# Nanobody variants against a bacterial superoxide dismutase

The target is superoxide dismutase from Pseudomonadota, possibly a single domain of it.

Target sequence: MKTFVILTRRADGAAEHFKRLAKPEVLHVWQGFADGIVRAVHGLVAGPGAAFELESATFEEARDYIEALPYVRENLLHVQYCALKPFSDYEKLVSA

Starting nanobody, numbered sequentially along the chain: QVQLVESGGGLVQAGGSLRLSCAASGSIYSIAVAGWYRQAPGKERELVAAIADDDSTIYADSVKGRFTISRDNAKNTVYLQMNSLKPEDTAVYYCNFLVIRRDEGWEEYRLYWGKGTPVTVSS

Folding the sequences together gives this model.
């Protein structure tokens, strides 16, 4: 299943914590790509943050991966999960 | 377009050493992480080592103290020094680069894989 995750920087996060954890963070992301759970990561135009495209067997696997990110474990980011299914709503509109 | 080419593999006796190289060709914007995986016949591909752009490293427990990863940023090349080799290290070794790509108005991360270089450690 596919999950999109939006991660945005908390306003009260100290820059020193982000700097200290930056390399553990990118290594965790690299591992996610290499293991196939991370399919894409993009920066956000509006401000500091990222959008992750995840692929996993369950939502819990996606959540567990994201919760293990150093920035997330240290509560430096707001996290929004969007679990996805194949889009079929146009077919439902015709049927309804 | 990024192509990764591994070199330095081959046949070596147990206790010996090899140095693997992985060089990127083509235009590369920025490399966030470079790493090595290996796959023995009939086995799952496994992490060996990785190095980030600040030279921080990780190693699989099975290779700690024997293998050293390093990089040469000027050459877009990553190296794996493999010492005290064991028959259990026999595998195809794959490098990968996590590359940051930036175009006007957006950025993304992409993982590129090399084709692999075989390493055989005989007793």
């Amino acid at each position: 299943m596919k999950t999109f995750v939006i991660l945005t920087r908390r306003a009260d996060g100290a820059a020193e914590h982000f700097k200290r954890l930056a390399k553990p963070e990118v290594l965790h992301v690299w591992q996610g790509f290499a293991d196939g759970i991370v399919r894409a990561v993009h920066g956000l135009v509006a401000g500091p943050g990222a959008a992750f495209e995840l692929e996993s067997a369950t939502f819990e696997e996606a959540r567990d991966y994201i919760e293990a990110l150093p920035y997330v474990r240290e509560n430096l980011l707001h996290v929004q999960y969007c679990a996805l299914k194949p889009f079929s709503d146009y077919e439902k509109l015709v049927s309804a | 377009q990024v192509q990764l080419v591994e070199s330095g593999g081959g046949l070596v006796q147990a206790g010996g050493s090899l140095r693997l190289s992985c060089a990127a060709s083509g235009s590369i914007y920025s490399i966030a992480v470079a790493g090595w995986y290996r796959q023995a016949p009939g086995k799952e591909r496994e992490l060996v080592a990785a190095i980030a752009d600040d030279d921080s490293t990780i190693y699989a427990d099975s290779v700690k103290g024997r293998f050293t990863i390093s990089r040469d940023n000027a050459k877009n090349t990553v190296y794996l020094q493999m010492n005290s080799l064991k028959p259990e290290d026999t595998a195809v070794y794959y490098c990968n680069f996590l590359v940051i790509r930036r175009d006007e108005g957006w950025e993304e991360y992409r993982l590129y894989w090399g084709k692999g270089t075989p390493v055989t450690v005989s007793s």

Every structure and binding outcome here is a computational prediction, and none has been tested by experiment.

## Ile58Phe

Under Ile58Phe, predicted binding is essentially unaffected. In binder CDR2, Ile58 only grazes target Leu27 and Trp30. The larger phenylalanine rests against Leu27, but binder Tyr37 loses its hydrogen bond to target Gln31, which may offset the gain. The starting design stays.

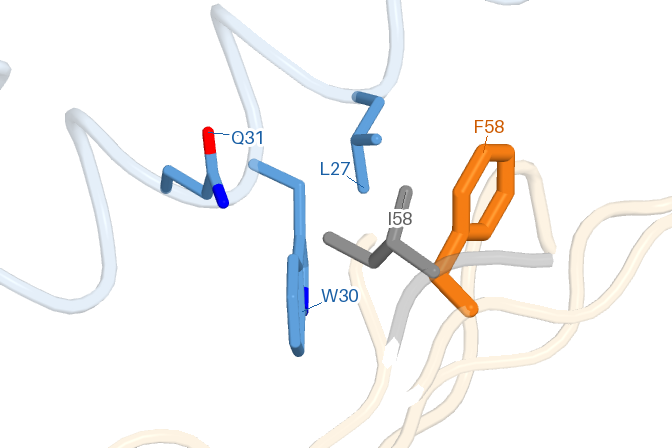
Ile58Phe near target Leu27, Trp30 and Gln31, with the old side chain gray, the new one orange and target residues blue. Each close-up shows one of several predicted models, with close polar atoms joined by dashes; the text follows the consensus of the predictions, so the two can differ.

## Gly35Ser

The Gly35Ser variant is predicted to bind less strongly than the starting design. Gly35, in binder CDR1, lies just within reach of target Trp30. With serine there, the binder cannot be placed reliably, so any explanation is an inference: even a small side chain may take space the tryptophan needs. Glycine stays.

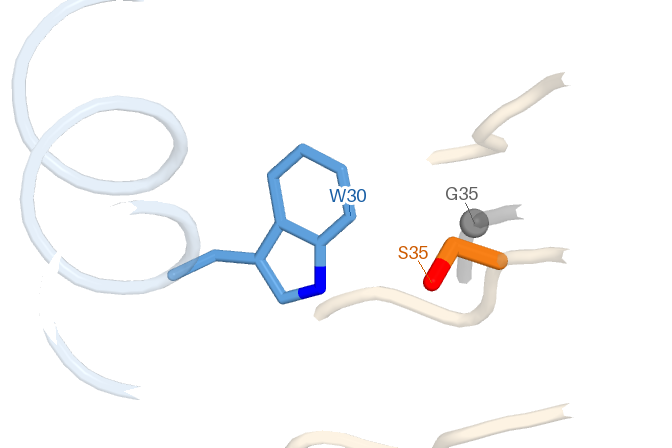
Gly35Ser beside target Trp30.

## Ala52Leu

Introduced into this binder, Ala52Leu is a predicted improvement. The CDR2 alanine hardly reaches target Lys23 and Leu27, whereas leucine lies against both, plausibly filling a nonpolar gap along the helix.

Nearby binder residues adjust: Ile58 settles against Leu27, the salt bridge to Lys23 passes from Asp53 to Asp54, and Val33 loses contact with target Val26 and Leu27. This becomes the best design so far.

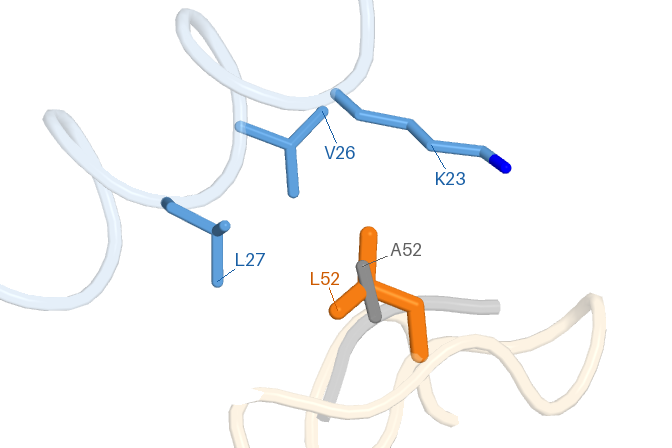
Ala52Leu with target Lys23, Val26 and Leu27.

## Val33Trp and Gly35Ile

With Val33Trp and Gly35Ile together, the binder is expected to engage the target far less readily. In binder CDR1, Val33 sits against target Trp30 and Gly35 skirts it. The variant has no trustworthy bound arrangement. Added bulk around Trp30 is a likely cause, in keeping with Gly35Ser, but the blame cannot be divided between the swaps. Neither is kept.

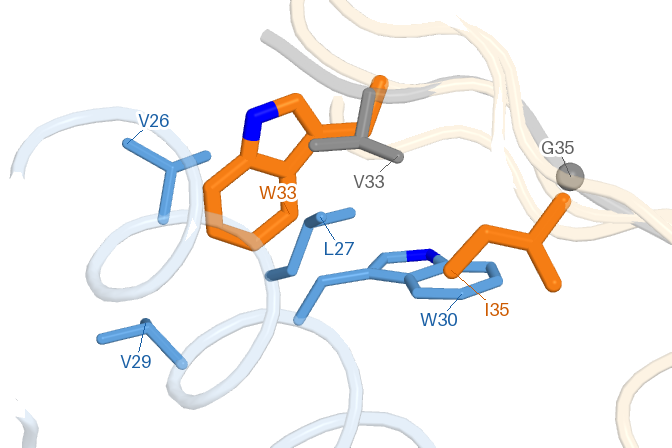
Val33Trp and Gly35Ile, laid onto the earlier design's pose, with target Val26, Leu27, Val29 and Trp30.

## Tyr109Leu

Once Tyr109Leu is introduced, the modelled interaction strengthens. In binder CDR3, both side chains contact target Phe33 and Val41, and both residues make a main-chain hydrogen bond with Val41, a strand residue. The unchanged contacts do not explain the gain, though a compact, fully nonpolar side chain may fit this patch better. Leu109 joins the best design so far.

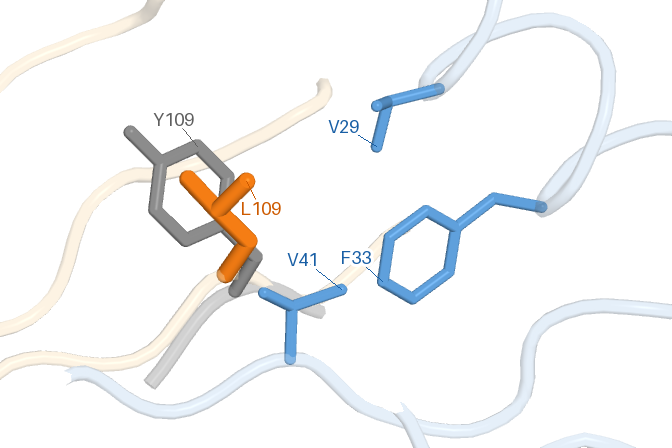
Tyr109Leu with target Val29, Phe33 and Val41.

## Ser56Asp

For Ser56Asp, the predicted effect on binding is neutral. Ser56, in binder CDR2, makes only glancing contact with target Lys23, while aspartate forms a salt bridge with it. That lysine already pairs with binder Asp54, so another acidic partner may add little. The swap is not kept.

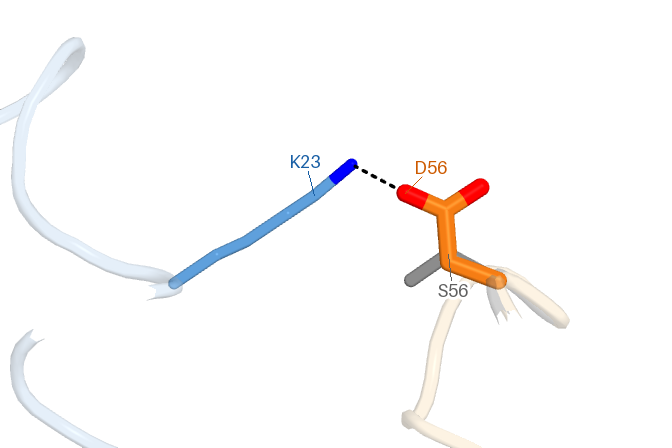
Ser56Asp beside target Lys23.

## Arg110Met

Under Arg110Met, computed binding stays about the same. Arg110, in binder CDR3, brushes target Phe33, Arg39 and Ala40, and methionine brushes only Phe33. Neither is closely engaged, which may be why removing a positive charge near Arg39 brings no clear benefit. Arginine stays.

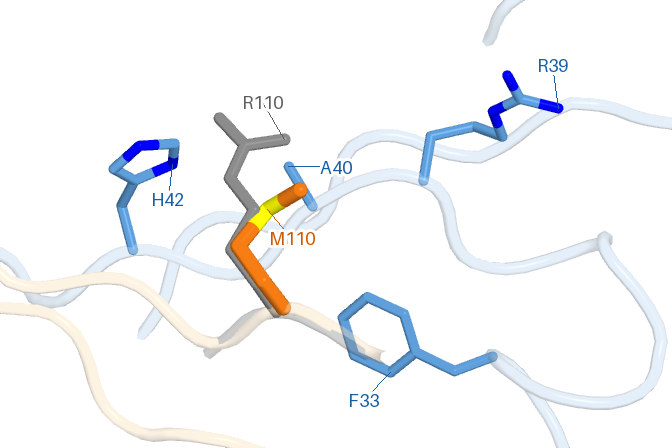
Arg110Met near target Phe33, Arg39, Ala40 and His42.

## Asn96Ser and Leu98His

The variant combining Asn96Ser and Leu98His is predicted to bind far less strongly. In binder CDR3, Asn96 lies against target Trp30 and hydrogen-bonds to it, while Leu98 touches both Trp30 and Phe33. After the swaps, the modelled complex is too uncertain to read. Serine may be too short for the hydrogen bond, and histidine too polar for the aromatic patch, but their effects cannot be separated. Both are dropped.

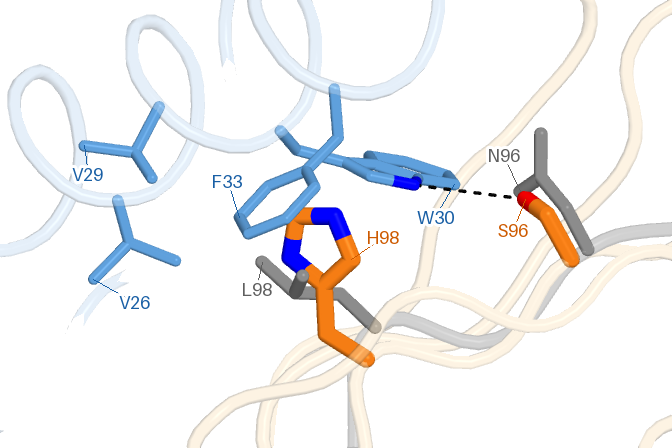
Asn96Ser and Leu98His with target Val26, Val29, Trp30 and Phe33.

## Ile58Met

Ile58Met is a neutral change for predicted binding. Binder Ile58 has rested against target Leu27 since Ala52Leu, and methionine does the same. Together with the phenylalanine result, this suggests that the position accepts various hydrophobic shapes. Isoleucine stays.

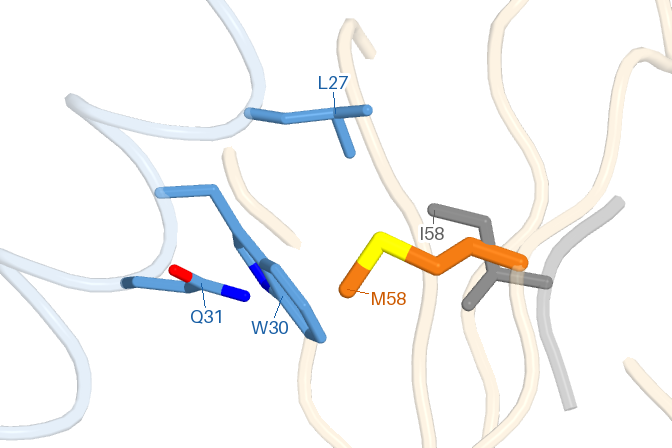
Ile58Met near target Leu27, Trp30 and Gln31.

## Trp106His and Leu111Phe

With Trp106His and Leu111Phe, both in CDR3, the binder is predicted to bind the target more readily. Binder position 106 makes no lasting target contact with either side chain. At 111, leucine touches target Phe33 and Ala34, and phenylalanine keeps these while also reaching Trp30.

Fuller aromatic packing is a plausible explanation, but neither swap is tested alone, so the credit belongs to the pair. Both enter the best design so far.

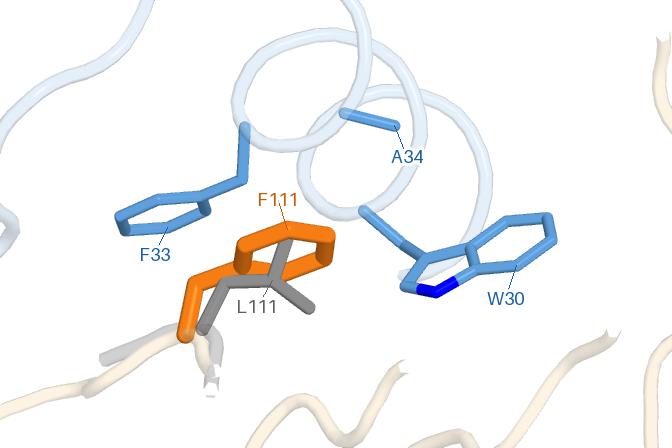
Leu111Phe with target Trp30, Phe33 and Ala34.

## Arg110Met alongside His106 and Phe111

When Arg110Met is introduced into the updated binder, the modelled interaction persists at about the same strength. Neither arginine nor methionine now holds a consistent target contact. Binder Glu108 loses a hydrogen bond to target His42, apparently at little cost. Arginine again stays.

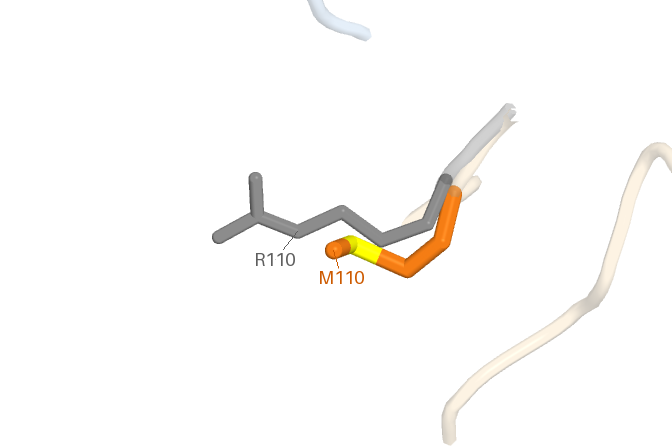
Arg110Met, with no target residue close enough to be drawn.

## Asn96Tyr

For Asn96Tyr, the prediction is strongly unfavorable. Like asparagine, the tyrosine in binder CDR3 contacts target Trp30, with a hydrogen bond that now involves the backbone. It also reaches target Ala34, but binder Trp113 loses its own contact there. The salt bridge to target Lys23 shifts from binder Asp54 back to Asp53.

These changes suggest that the large ring crowds the core and displaces its neighbors. Asn96 stays.

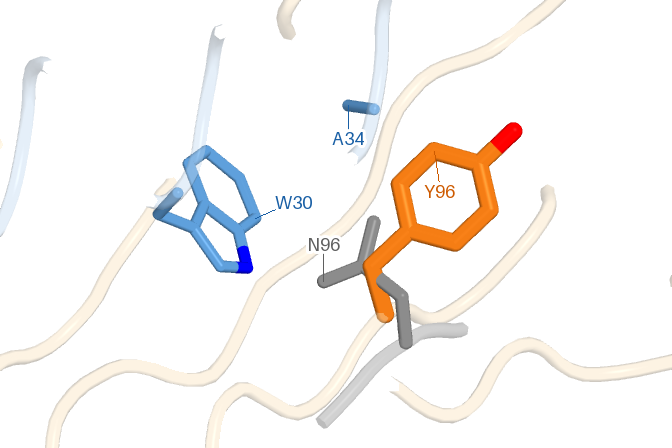
Asn96Tyr with target Trp30 and Ala34.

## Ala32Arg

Under Ala32Arg, predicted binding is better. Alanine in binder CDR1 scarcely reaches target Val26, whereas arginine lies against it. No salt bridge appears, so the benefit may come from the nonpolar stretch of arginine's long side chain. The gain comes despite the loss of the hydrogen bond from binder Glu108 to target His42. This is now the best design so far.

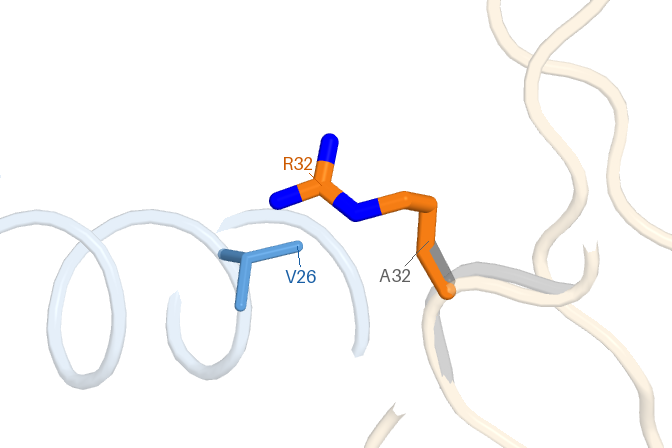
Ala32Arg beside target Val26.

## Arg32Gly

The Arg32Gly variant is expected to bind less strongly. Removing the side chain at binder position 32 removes its contact with target Val26, and glycine may also loosen CDR1. Both swaps here fit the idea that reaching Val26 helps. Arg32 stays.

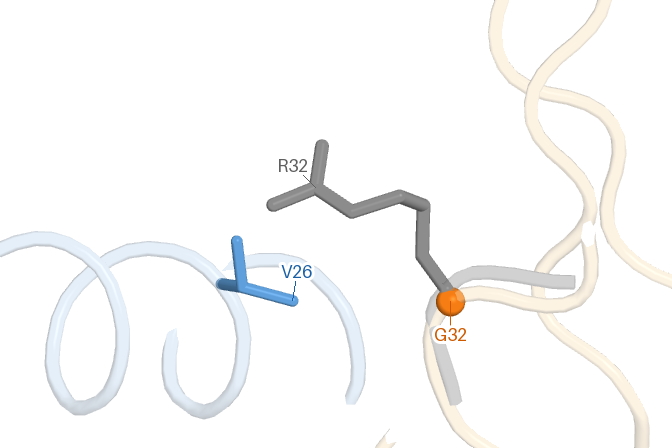
Arg32Gly beside target Val26.

## Leu98Thr and Glu107Pro

Together, Leu98Thr and Glu107Pro in binder CDR3 are a large setback for predicted binding. The shorter threonine keeps leucine's contact with target Phe33 but loses Trp30. Glu107 makes a main-chain hydrogen bond with target Gly43, while proline, which lacks an amide hydrogen and constrains the backbone, has no stable target contact. Binder Val33 also loses a contact with target Val26 that it had regained. Either swap could account for the drop, and neither is kept.

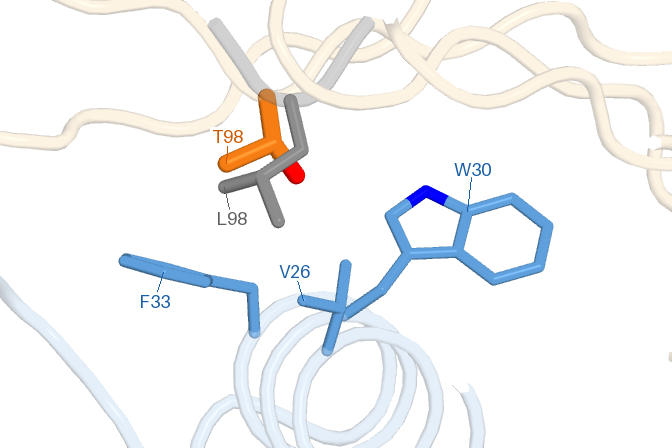
Leu98Thr with target Val26, Trp30 and Phe33.

## Phe111Tyr

With Phe111Tyr, the binder is expected to bind the target far less readily. Both rings in binder CDR3 touch target Trp30, Phe33 and Ala34, so the contacts alone do not explain the loss. The added hydroxyl may be crowded, or buried without a hydrogen-bond partner. Phe111 stays.

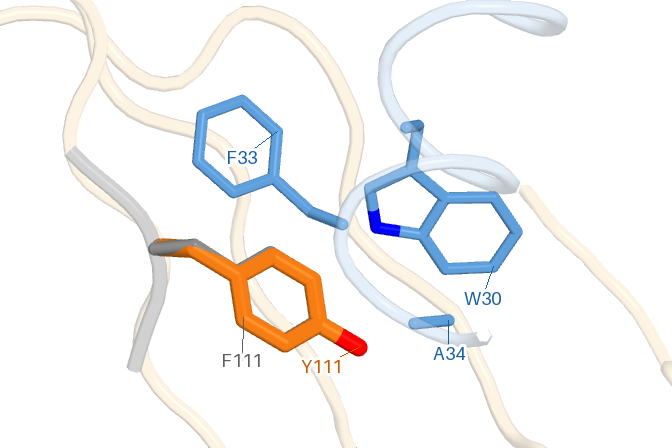
Phe111Tyr with target Trp30, Phe33 and Ala34.

## The resulting design and what the target favors

The best design overall carries Ala32Arg, Ala52Leu, Trp106His, Tyr109Leu and Leu111Phe. Its predicted binding is far better than the starting design's, and its interface is modelled with confidence.

Final sequence: QVQLVESGGGLVQAGGSLRLSCAASGSIYSIRVAGWYRQAPGKERELVAAILDDDSTIYADSVKGRFTISRDNAKNTVYLQMNSLKPEDTAVYYCNFLVIRRDEGHEELRFYWGKGTPVTVSS

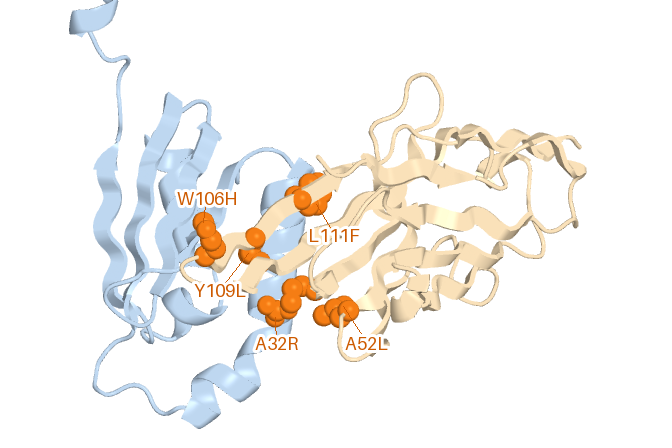
The final complex, with the target pale blue, the binder pale orange and side chains that differ from the start shown as orange spheres.

The predictions favor close, largely nonpolar packing around target Trp30, Phe33 and Ala34. Binder Val33, Tyr37, Leu47, Ala50, Leu98, Phe111 and Trp113 line this helical patch. Asn96 adds a hydrogen bond to Trp30, and Tyr37 another to target Gln31.

Toward target Lys23, Val26 and Leu27, longer side chains are favored over alanine: leucine at binder position 52 and arginine at 32. Along the target strand, leucine is preferred to tyrosine at binder position 109. The main-chain bonds from binder 109 to target Val41 and from binder 107 to target Gly43 look worth preserving. Binder positions 56, 58 and 110 tolerate the swaps tried without clear gain.

The predictions argue against a side chain at binder position 35, a large ring at 96, glycine at 32 and a hydroxyl on the ring at 111. Bulk at 33, polar residues at 98, serine at 96 and proline at 107 also warrant caution, though each is seen only in a paired swap.